# Side-chain preferences of a nanobody against a Bacillota cupin domain

A protein surface rich in polar groups is difficult to bind, because each group that is buried must exchange water for a suitable partner. The site considered here, on a cupin domain from Bacillota, posed this problem: its strands and loops presented charged residues, threonines, asparagines and exposed backbone, interspersed with nonpolar patches. All structures and effects on binding were computed with a model, and none was measured.

Target sequence: MEIERRENANGGKGTIFVKRILNEEELNGKCKMFAEVTIPAGCSLGYHVHSRESETYYIVKGQGEYNDNGTTRIVNPGDRTFTPDGCGHGIANNTEEELVFMALIIPD

Starting nanobody: EVQLLESGGGEVQPGGSLRLSCAASGFTFSDFGMSWYRQAPGKQREWVSTIGDTGGTFYAESVKGRFTISRDNAKNTLYLQMSSLRAEDTAVYYCATRIIRRGPSGGRGKQYWGQGTLVTVKP

Backbone model:
Amino acid sequence: MEIERRENANGGKGTIFVKRILNEEELNGKCKMFAEVTIPAGCSLGYHVHSRESETYYIVKGQGEYNDNGTTRIVNPGDRTFTPDGCGHGIANNTEEELVFMALIIPD
Amino acid sequence: EVQLLESGGGEVQPGGSLRLSCAASGFTFSDFGMSWYRQAPGKQREWVSTIGDTGGTFYAESVKGRFTISRDNAKNTLYLQMSSLRAEDTAVYYCATRIIRRGPSGGRGKQYWGQGTLVTVKP
């Protein structure tokens, strides 16, 4: 499976890695993305707002500083997030270990 | 009870400026991010700007460089300074916050909205 490198994603720091679990045919127009995201130590995915879609993260490994529509909280393995239509979010890895989460985007 | 009350809307000529305010009550204002949204006639509501609980600011591309979001935690008030206004900025502007509790539900939250204040940029 190919891993996409994203530099300074949404204005974040450093590089994140996106491994798409399902290809376009398998998504079958029902979801926009199901992916495993890896954020190395000191890297982040910048704040961004979703339109006519929602996004869920499910934290698998490591710890993230999650920006939930402007409110900051820590997320740990087993936690999940949900960003509805019209809301924004971002996530940063301020630790020395990698952060891994599953990301799911469902269109409205 | 969470309450958000916008004010400061009005009519303005192109290139003009307005400052919107949002008085907040019913929650610990400093603990949460605050946002502005807008809805033009016949259009969907769109995000304008967010200011975080830690002070970080974020803007939609369409308003970057023209609008400035700020907050005064001592007064429980959110602001939007709008400048270089254009006809496409005509909309009802809404103050909003998403109040989030961590618990067994994994960080579920609820979005609260003000009633809006109308900004009209004349042709």
């Amino acid at each position: 499976m190919e891993i996409e490198r994203r530099e300074n994603a949404n204005g974040g720091k450093g590089t994140i890695f996106v491994k798409r679990i399902l290809n376009e045919e398998e998504l079958n127009g029902k979801c926009k993305m199901f992916a495993e995201v890896t954020i190395p130590a000191g890297c982040s995915l910048g704040y961004h707002v979703h339109s006519r879609e929602s996004e869920t993260y499910y934290i698998v490994k490591g710890q993230g500083e999650y920006n939930d529509n402007g409110t900051t909280r820590i997320v740990n393995p087993g936690d999940r997030t949900f960003t509805p239509d019209g809301c924004g979010h971002g996530i940063a890895n301020n630790t020395e270990e990698e952060l891994v989460f599953m990301a799911l985007i469902i269109p409205d | 009870e969470v309450q958000l009350l916008e004010s400061g809307g009005g009519e303005v000529q192109p290139g003009g400026s307005l400052r919107l305010s949002c008085a907040a009550s019913g929650f610990t204002f400093s603990d949460f991010g605050m946002s502005w949204y807008r809805q033009a006639p016949g259009k969907q509501r769109e995000w304008v700007s967010t200011i975080g609980d830690t002070g970080g600011t974020f803007y939609a591309e369409s308003v970057k460089g023209r609008f400035t979001i700020s907050r005064d935690n001592a007064k429980n008030t959110l602001y939007l300074q709008m400048s270089s206004l254009r006809a496409e900025d005509t909309a009802v502007y809404y103050c909003a916050t998403r109040i989030i509790r961590r618990g067994p539900s994994g960080g579920r939250g609820k979005q609260y909205w003000g009633q809006g204040t109308l900004v009209t940029v004349k042709p």

Residues are numbered sequentially along each chain, without an antibody scheme, and all mutations were in the nanobody. Initially, its CDR1 lay against target Thr71, while Asp53 in CDR2 engaged target residues Gly70 to Thr72. Nanobody Trp47, Thr50 and Phe58 gathered around target Tyr47, and Arg98 in CDR3 formed a salt bridge with target Asp68. Each variant was built from and compared with the current lead, the best design so far.

## Gly52 to Leu

Mutating Gly52 to Leu in CDR2 left the variant far behind in the prediction. Glycine had only grazed target Gly70, and with leucine no reliable complex was obtained, suggesting insufficient room for a large side chain.

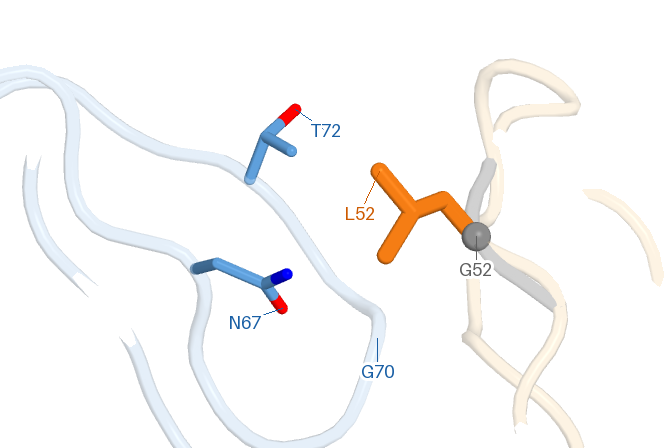
Gly52 to Leu beside target Asn67, Gly70 and Thr72, with the old residue gray, the new one orange and the target blue. Dashes in these pictures mark polar contacts in a single prediction; the text follows the consensus of the predictions, so the two can differ.

## Gly33 to Leu and Arg98 to Ser

Combining Gly33 to Leu with Arg98 to Ser made binding far less likely, by the model. The Gly33 backbone had hydrogen-bonded to target Thr71. Besides its salt bridge, Arg98 had rested against target Asn69 and Pro84 and hydrogen-bonded to the target Phe82 backbone. The variant could not be placed confidently, and either mutation might have been responsible.

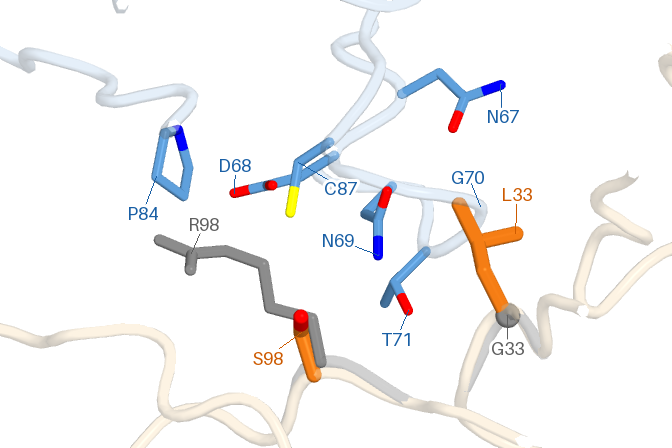
Gly33 to Leu and Arg98 to Ser, overlaid on the earlier pose near target Asp68, Thr71 and Pro84.

## Phe58 to Ser

The Phe58 to Ser variant came out far behind in the prediction. It had no convincing binding mode, plausibly because serine could not replace the ring lying against target Tyr47.

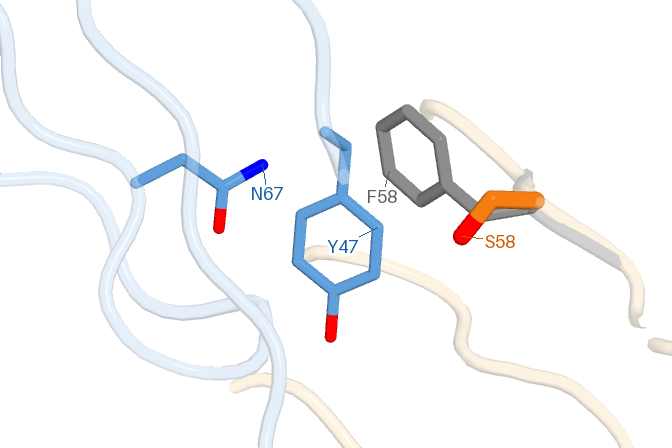
Phe58 to Ser, overlaid on the earlier pose near target Tyr47 and Asn67.

## Arg98 to Leu and Ile100 to Leu

With Arg98 to Leu and Ile100 to Leu, the model judged binding far less likely. Both CDR3 residues had met target Asp68, arginine through charge and isoleucine through packing. No dependable pose remained, and the two effects could not be separated.

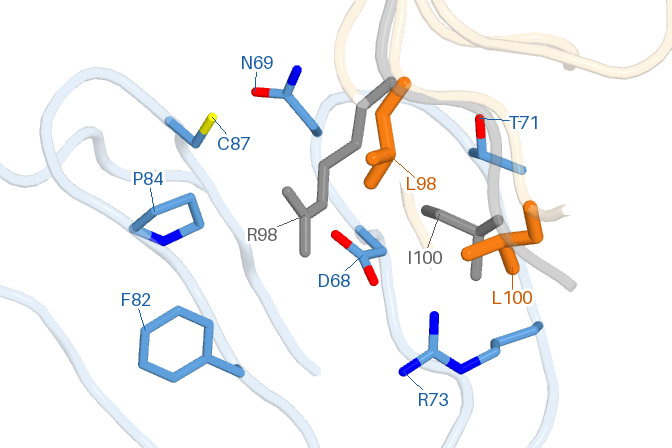
Arg98 to Leu and Ile100 to Leu, overlaid on the earlier pose near target Asp68, Thr71 and Pro84.

## Phe58 to Tyr

The Phe58 to Tyr variant came out ahead in the prediction and became the current lead. Its ring still lay against target Tyr47, and it gained a hydrogen bond to target Asn67. The hydroxyl probably helped by satisfying a polar neighbour at no cost in packing.

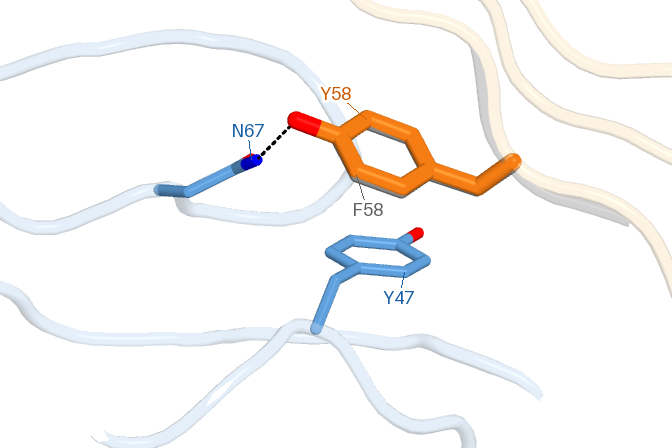
Phe58 to Tyr beside target Tyr47 and Asn67.

## Arg98 to Thr

Changing Arg98 to Thr made the nanobody far less likely to bind, by the model, and left its placement uncertain. Short, neutral threonine presumably could neither pair with target Asp68 as arginine had nor reach the target Phe82 backbone.

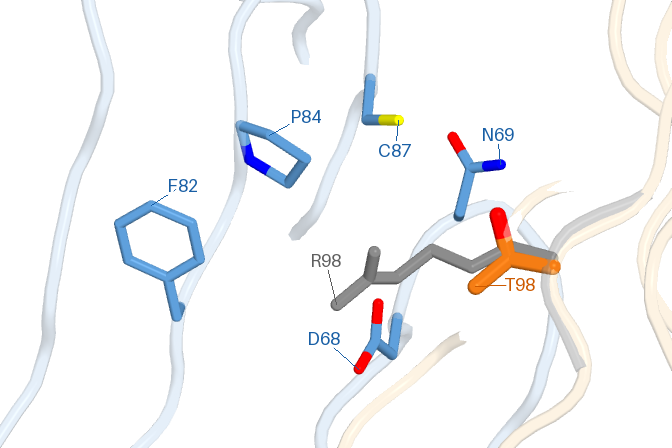
Arg98 to Thr, overlaid on the earlier pose near target Asp68, Phe82 and Pro84.

## Thr50 to Ser and Asp53 to Ser

Together, Thr50 to Ser and Asp53 to Ser fell far behind in the prediction. Thr50 had contacted target Tyr47, while Asp53 had packed against target Thr71 and hydrogen-bonded to target Gly70 and Thr72. Trimming either CDR2 side chain may have loosened this arrangement, but no reliable structure emerged to show how.

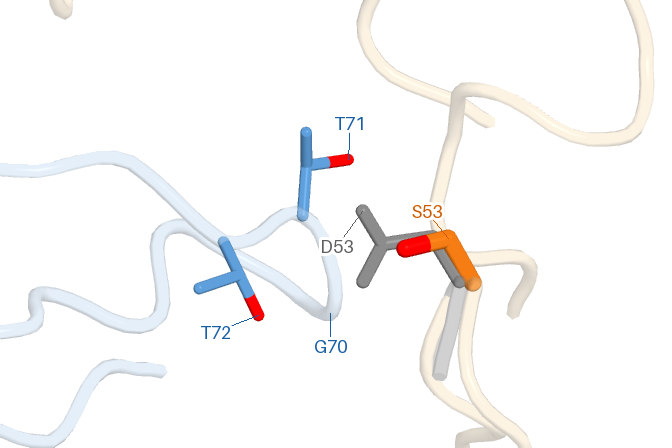
Asp53 to Ser, overlaid on the earlier pose near target Gly70, Thr71 and Thr72.

## Tyr58 to Arg and Gln111 to Ser

The variant carrying Tyr58 to Arg and Gln111 to Ser was far less likely to bind, by the model, and lacked a credible pose. Tyr58 had engaged target Tyr47 and Asn67, whereas Gln111 in CDR3 only brushed target Asn69 and Cys87 in the current lead. Losing the ring seemed the likelier cause, although it was not isolated.

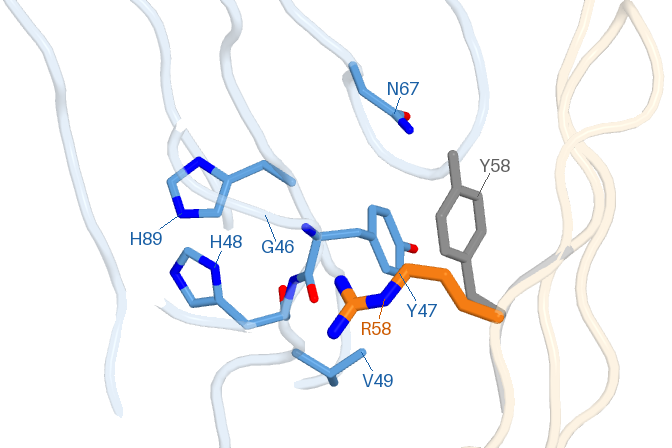
Tyr58 to Arg, overlaid on the earlier pose near target Tyr47, Val49 and Asn67.

## Asp53 to Tyr and Gly106 to Gln

Pairing Asp53 to Tyr with Gly106 to Gln put the variant far behind in the prediction, with no trustworthy complex. Tyrosine may have disrupted the hydrogen bonds to target Thr72, or glutamine may have crowded CDR3 where glycine had skimmed target Arg73 and Arg80.

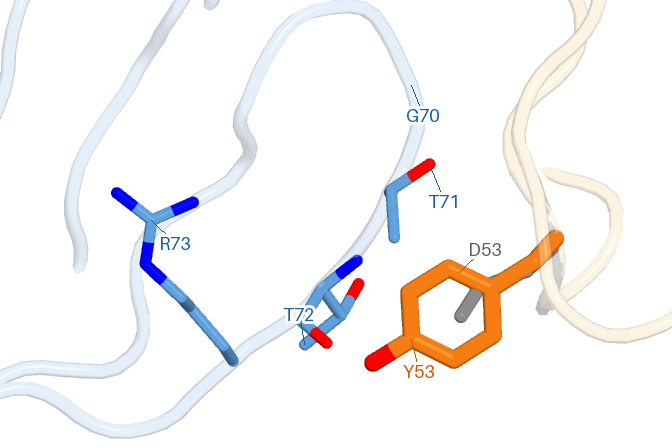
Asp53 to Tyr, overlaid on the earlier pose near target residues Gly70 to Arg73.

## Asp53 to Gln and Tyr58 to Ile

By the model, Asp53 to Gln with Tyr58 to Ile made binding far less likely. The pair removed both the carboxylate near target Thr72 and the phenol that met target Tyr47 and Asn67. Either loss could explain the absence of a well-defined pose.

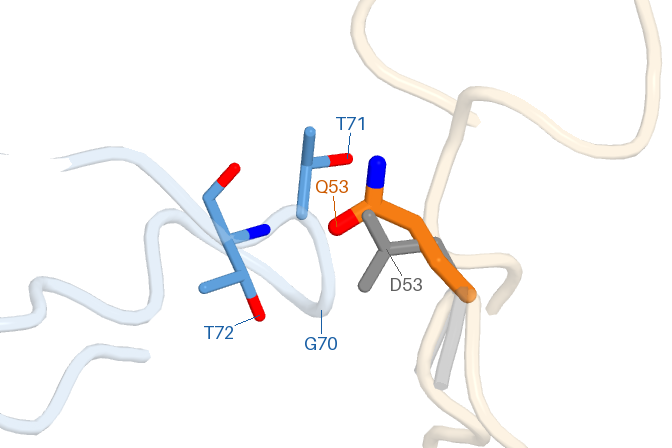
Asp53 to Gln, overlaid on the earlier pose near target Gly70, Thr71 and Thr72.

## Asp31 to Ser and Gly52 to Ala

Together, Asp31 to Ser and Gly52 to Ala came out ahead in the prediction, and both entered the current lead. Position 31 in CDR1 remained at the fringe of target Thr71. Ala52, however, settled against target Gly70, which also gained a backbone hydrogen bond with nanobody Gly33. The methyl group may have filled a small gap, although the serine could also have contributed.

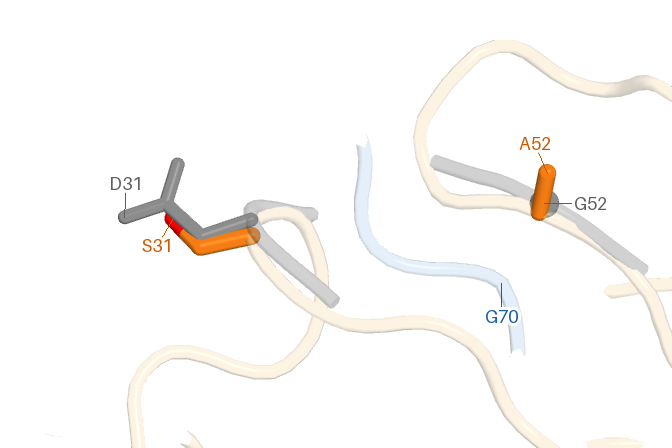
Gly52 to Ala and Asp31 to Ser, shown with target Gly70.

## Arg108 to Ile

Mutating Arg108 to Ile in CDR3 made binding less likely, by the model. Arginine had sat near the like charge of target Arg80, so removing it might have been expected to help. Yet isoleucine found no lasting contact, and the bond between nanobody Gly33 and target Gly70 disappeared, perhaps through a shift in the loops.

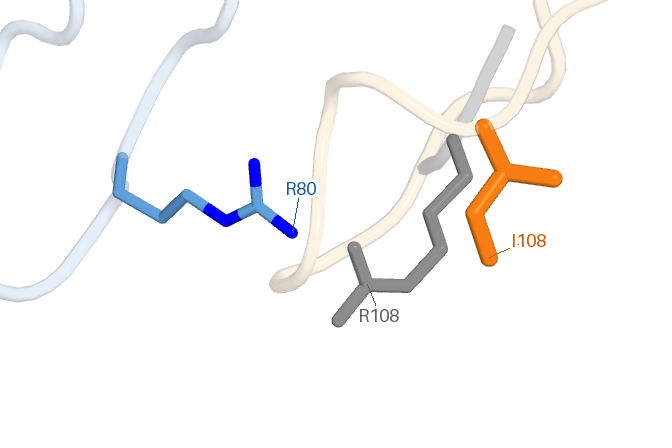
Arg108 to Ile, shown with target Arg80.

## Arg98 to Leu

On its own, Arg98 to Leu came out far behind in the prediction. In the current lead, arginine packed against target Asn69 and Pro84, and leucine kept only the former contact. Nanobody Tyr37 also lost its packing with target Gly86, and Asp53 lost contacts with target Thr71 and the Thr72 backbone. Arginine therefore appeared to help seat the wider interface.

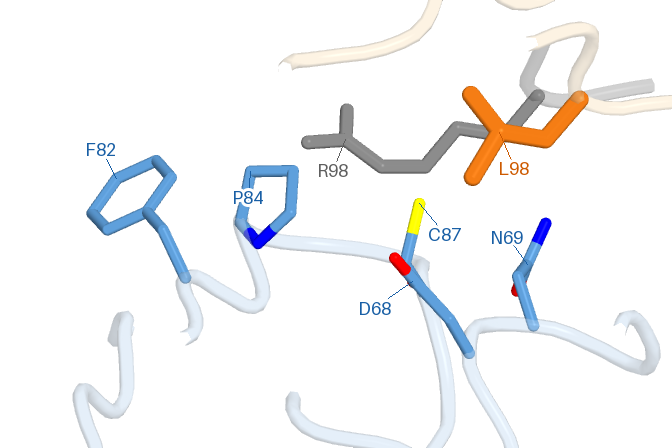
Arg98 to Leu beside target Asp68, Asn69 and Pro84.

## Arg98 to Met and Arg108 to Asn

With Arg98 to Met and Arg108 to Asn, the nanobody was far less likely to bind, by the model, and its orientation was unresolved. Methionine offered length near target Asn69 and Pro84 but lacked arginine's charge and hydrogen-bond donors. The change near target Arg80 may have added to the penalty.

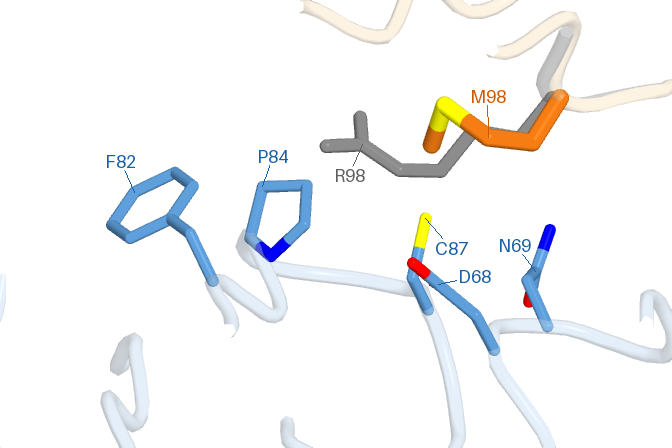
Arg98 to Met, overlaid on the earlier pose near target Asp68, Asn69 and Pro84.

## Ala52 to Val

The Ala52 to Val variant fell behind in the prediction. Valine still met target Gly70, but nanobody Tyr58 lost its hydrogen bond to target Asn67. Taken with the leucine result, this suggested room for little more than a methyl group.

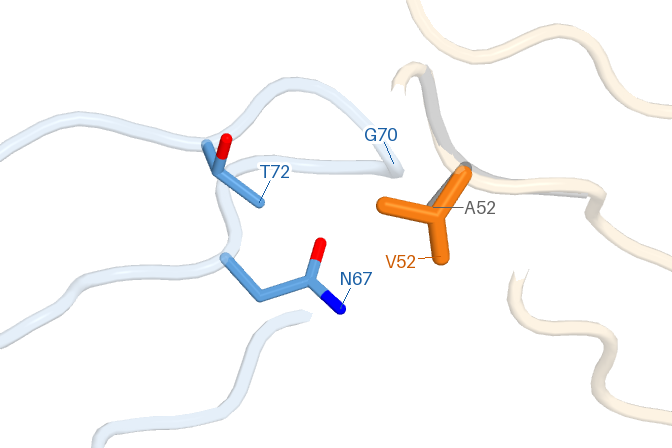
Ala52 to Val beside target Asn67, Gly70 and Thr72.

## Ser35 to Gly and Tyr58 to Phe

Combining Ser35 to Gly with Tyr58 to Phe made binding less likely, by the model. Position 35 lost a marginal contact with target Asn69, and phenylalanine stayed against target Tyr47 without bonding to target Asn67. Nanobody Ile100 gained packing with target Thr71, while Gly33 lost its bond to target Gly70. The outcome was consistent with the hydroxyl's earlier benefit, without isolating it.

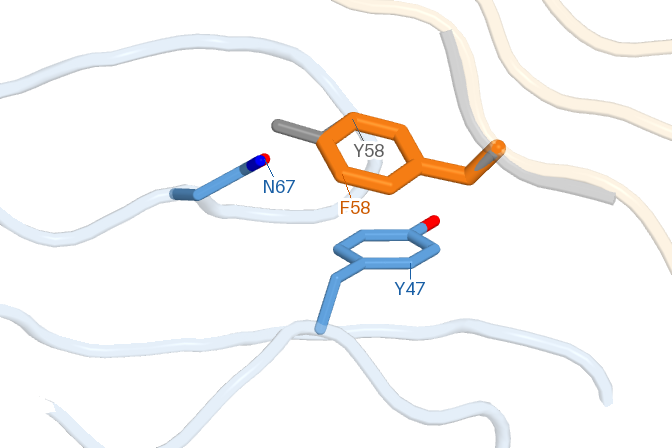
Tyr58 to Phe beside target Tyr47 and Asn67.

## Gly107 to Tyr and Gln111 to Met

The variant carrying Gly107 to Tyr and Gln111 to Met was more likely to bind, by the model, and became the current lead. Tyr107 lay against target Arg73, where glycine had had no stable partner, and Met111 turned a glancing contact with target Cys87 into packing. Nanobody Ile100 also reached target Thr71. Broader CDR3 contact probably explained the gain, though neither mutation could be credited alone.

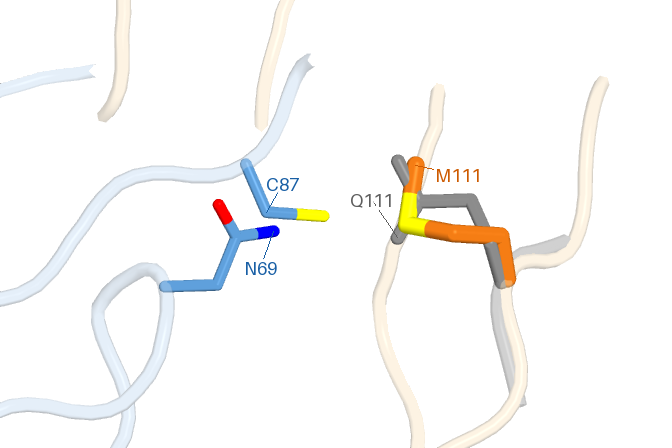
Gln111 to Met beside target Asn69 and Cys87.

## Ser31 to Thr and Tyr58 to Gln

The prediction placed Ser31 to Thr with Tyr58 to Gln far behind. Position 31 still only grazed target Thr71, while Gln58 kept contact with target Tyr47 but lost the bond to target Asn67. Flexible glutamine was probably a poor substitute for the rigid ring, although an effect of threonine was not excluded.

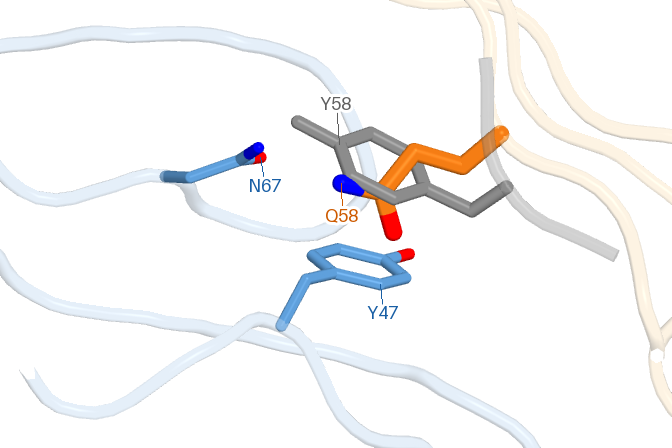
Tyr58 to Gln beside target Tyr47 and Asn67.

## Tyr107 to Leu

Changing Tyr107 to Leu left the variant about level in the prediction, and the current lead kept tyrosine. Leucine also packed against target Arg73, although nanobody Ile100 lost contact with target Thr71. An aromatic ring thus seemed unnecessary here.

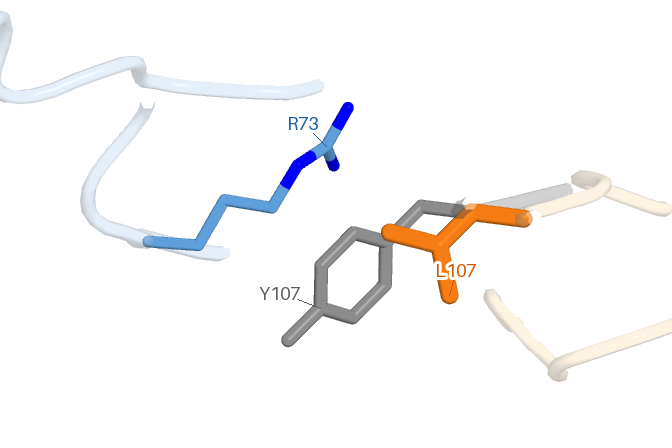
Tyr107 to Leu beside target Arg73.

## The highest-ranked design and the target's preferences

The best design carried Asp31 to Ser, Gly52 to Ala, Phe58 to Tyr, Gly107 to Tyr and Gln111 to Met. It came out far ahead of the starting nanobody in the prediction, with a confidently modelled interface.

Final sequence: EVQLLESGGGEVQPGGSLRLSCAASGFTFSSFGMSWYRQAPGKQREWVSTIADTGGTYYAESVKGRFTISRDNAKNTLYLQMSSLRAEDTAVYYCATRIIRRGPSGYRGKMYWGQGTLVTVKP

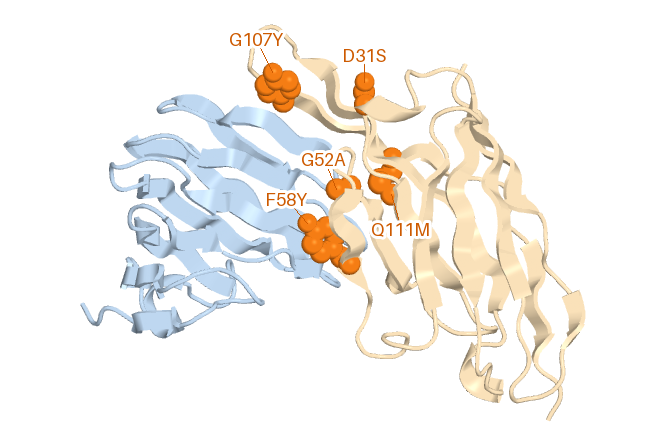
The final complex, with the target pale blue, the nanobody pale orange and side chains that differ from the start as orange spheres.

The predictions favored an interface built on nanobody Arg98 and Tyr58: a long, positive side chain spanning target Asp68, Asn69, Phe82 and Pro84, and a hydroxyl-bearing ring serving both target Tyr47 and Asn67. They also favored keeping the short, polar Asp53 against target residues Gly70 to Thr72, although it was only ever replaced alongside other mutations.

Around this core, the preferred design had alanine at position 52 against target Gly70, tyrosine at 107 against target Arg73 (where leucine served about equally) and methionine at 111 against target Cys87. The predictions argued against neutral replacements for Arg98, loss of the ring at 58, side chains larger than alanine at 52, and removal of Arg108 merely because it lay near a like charge.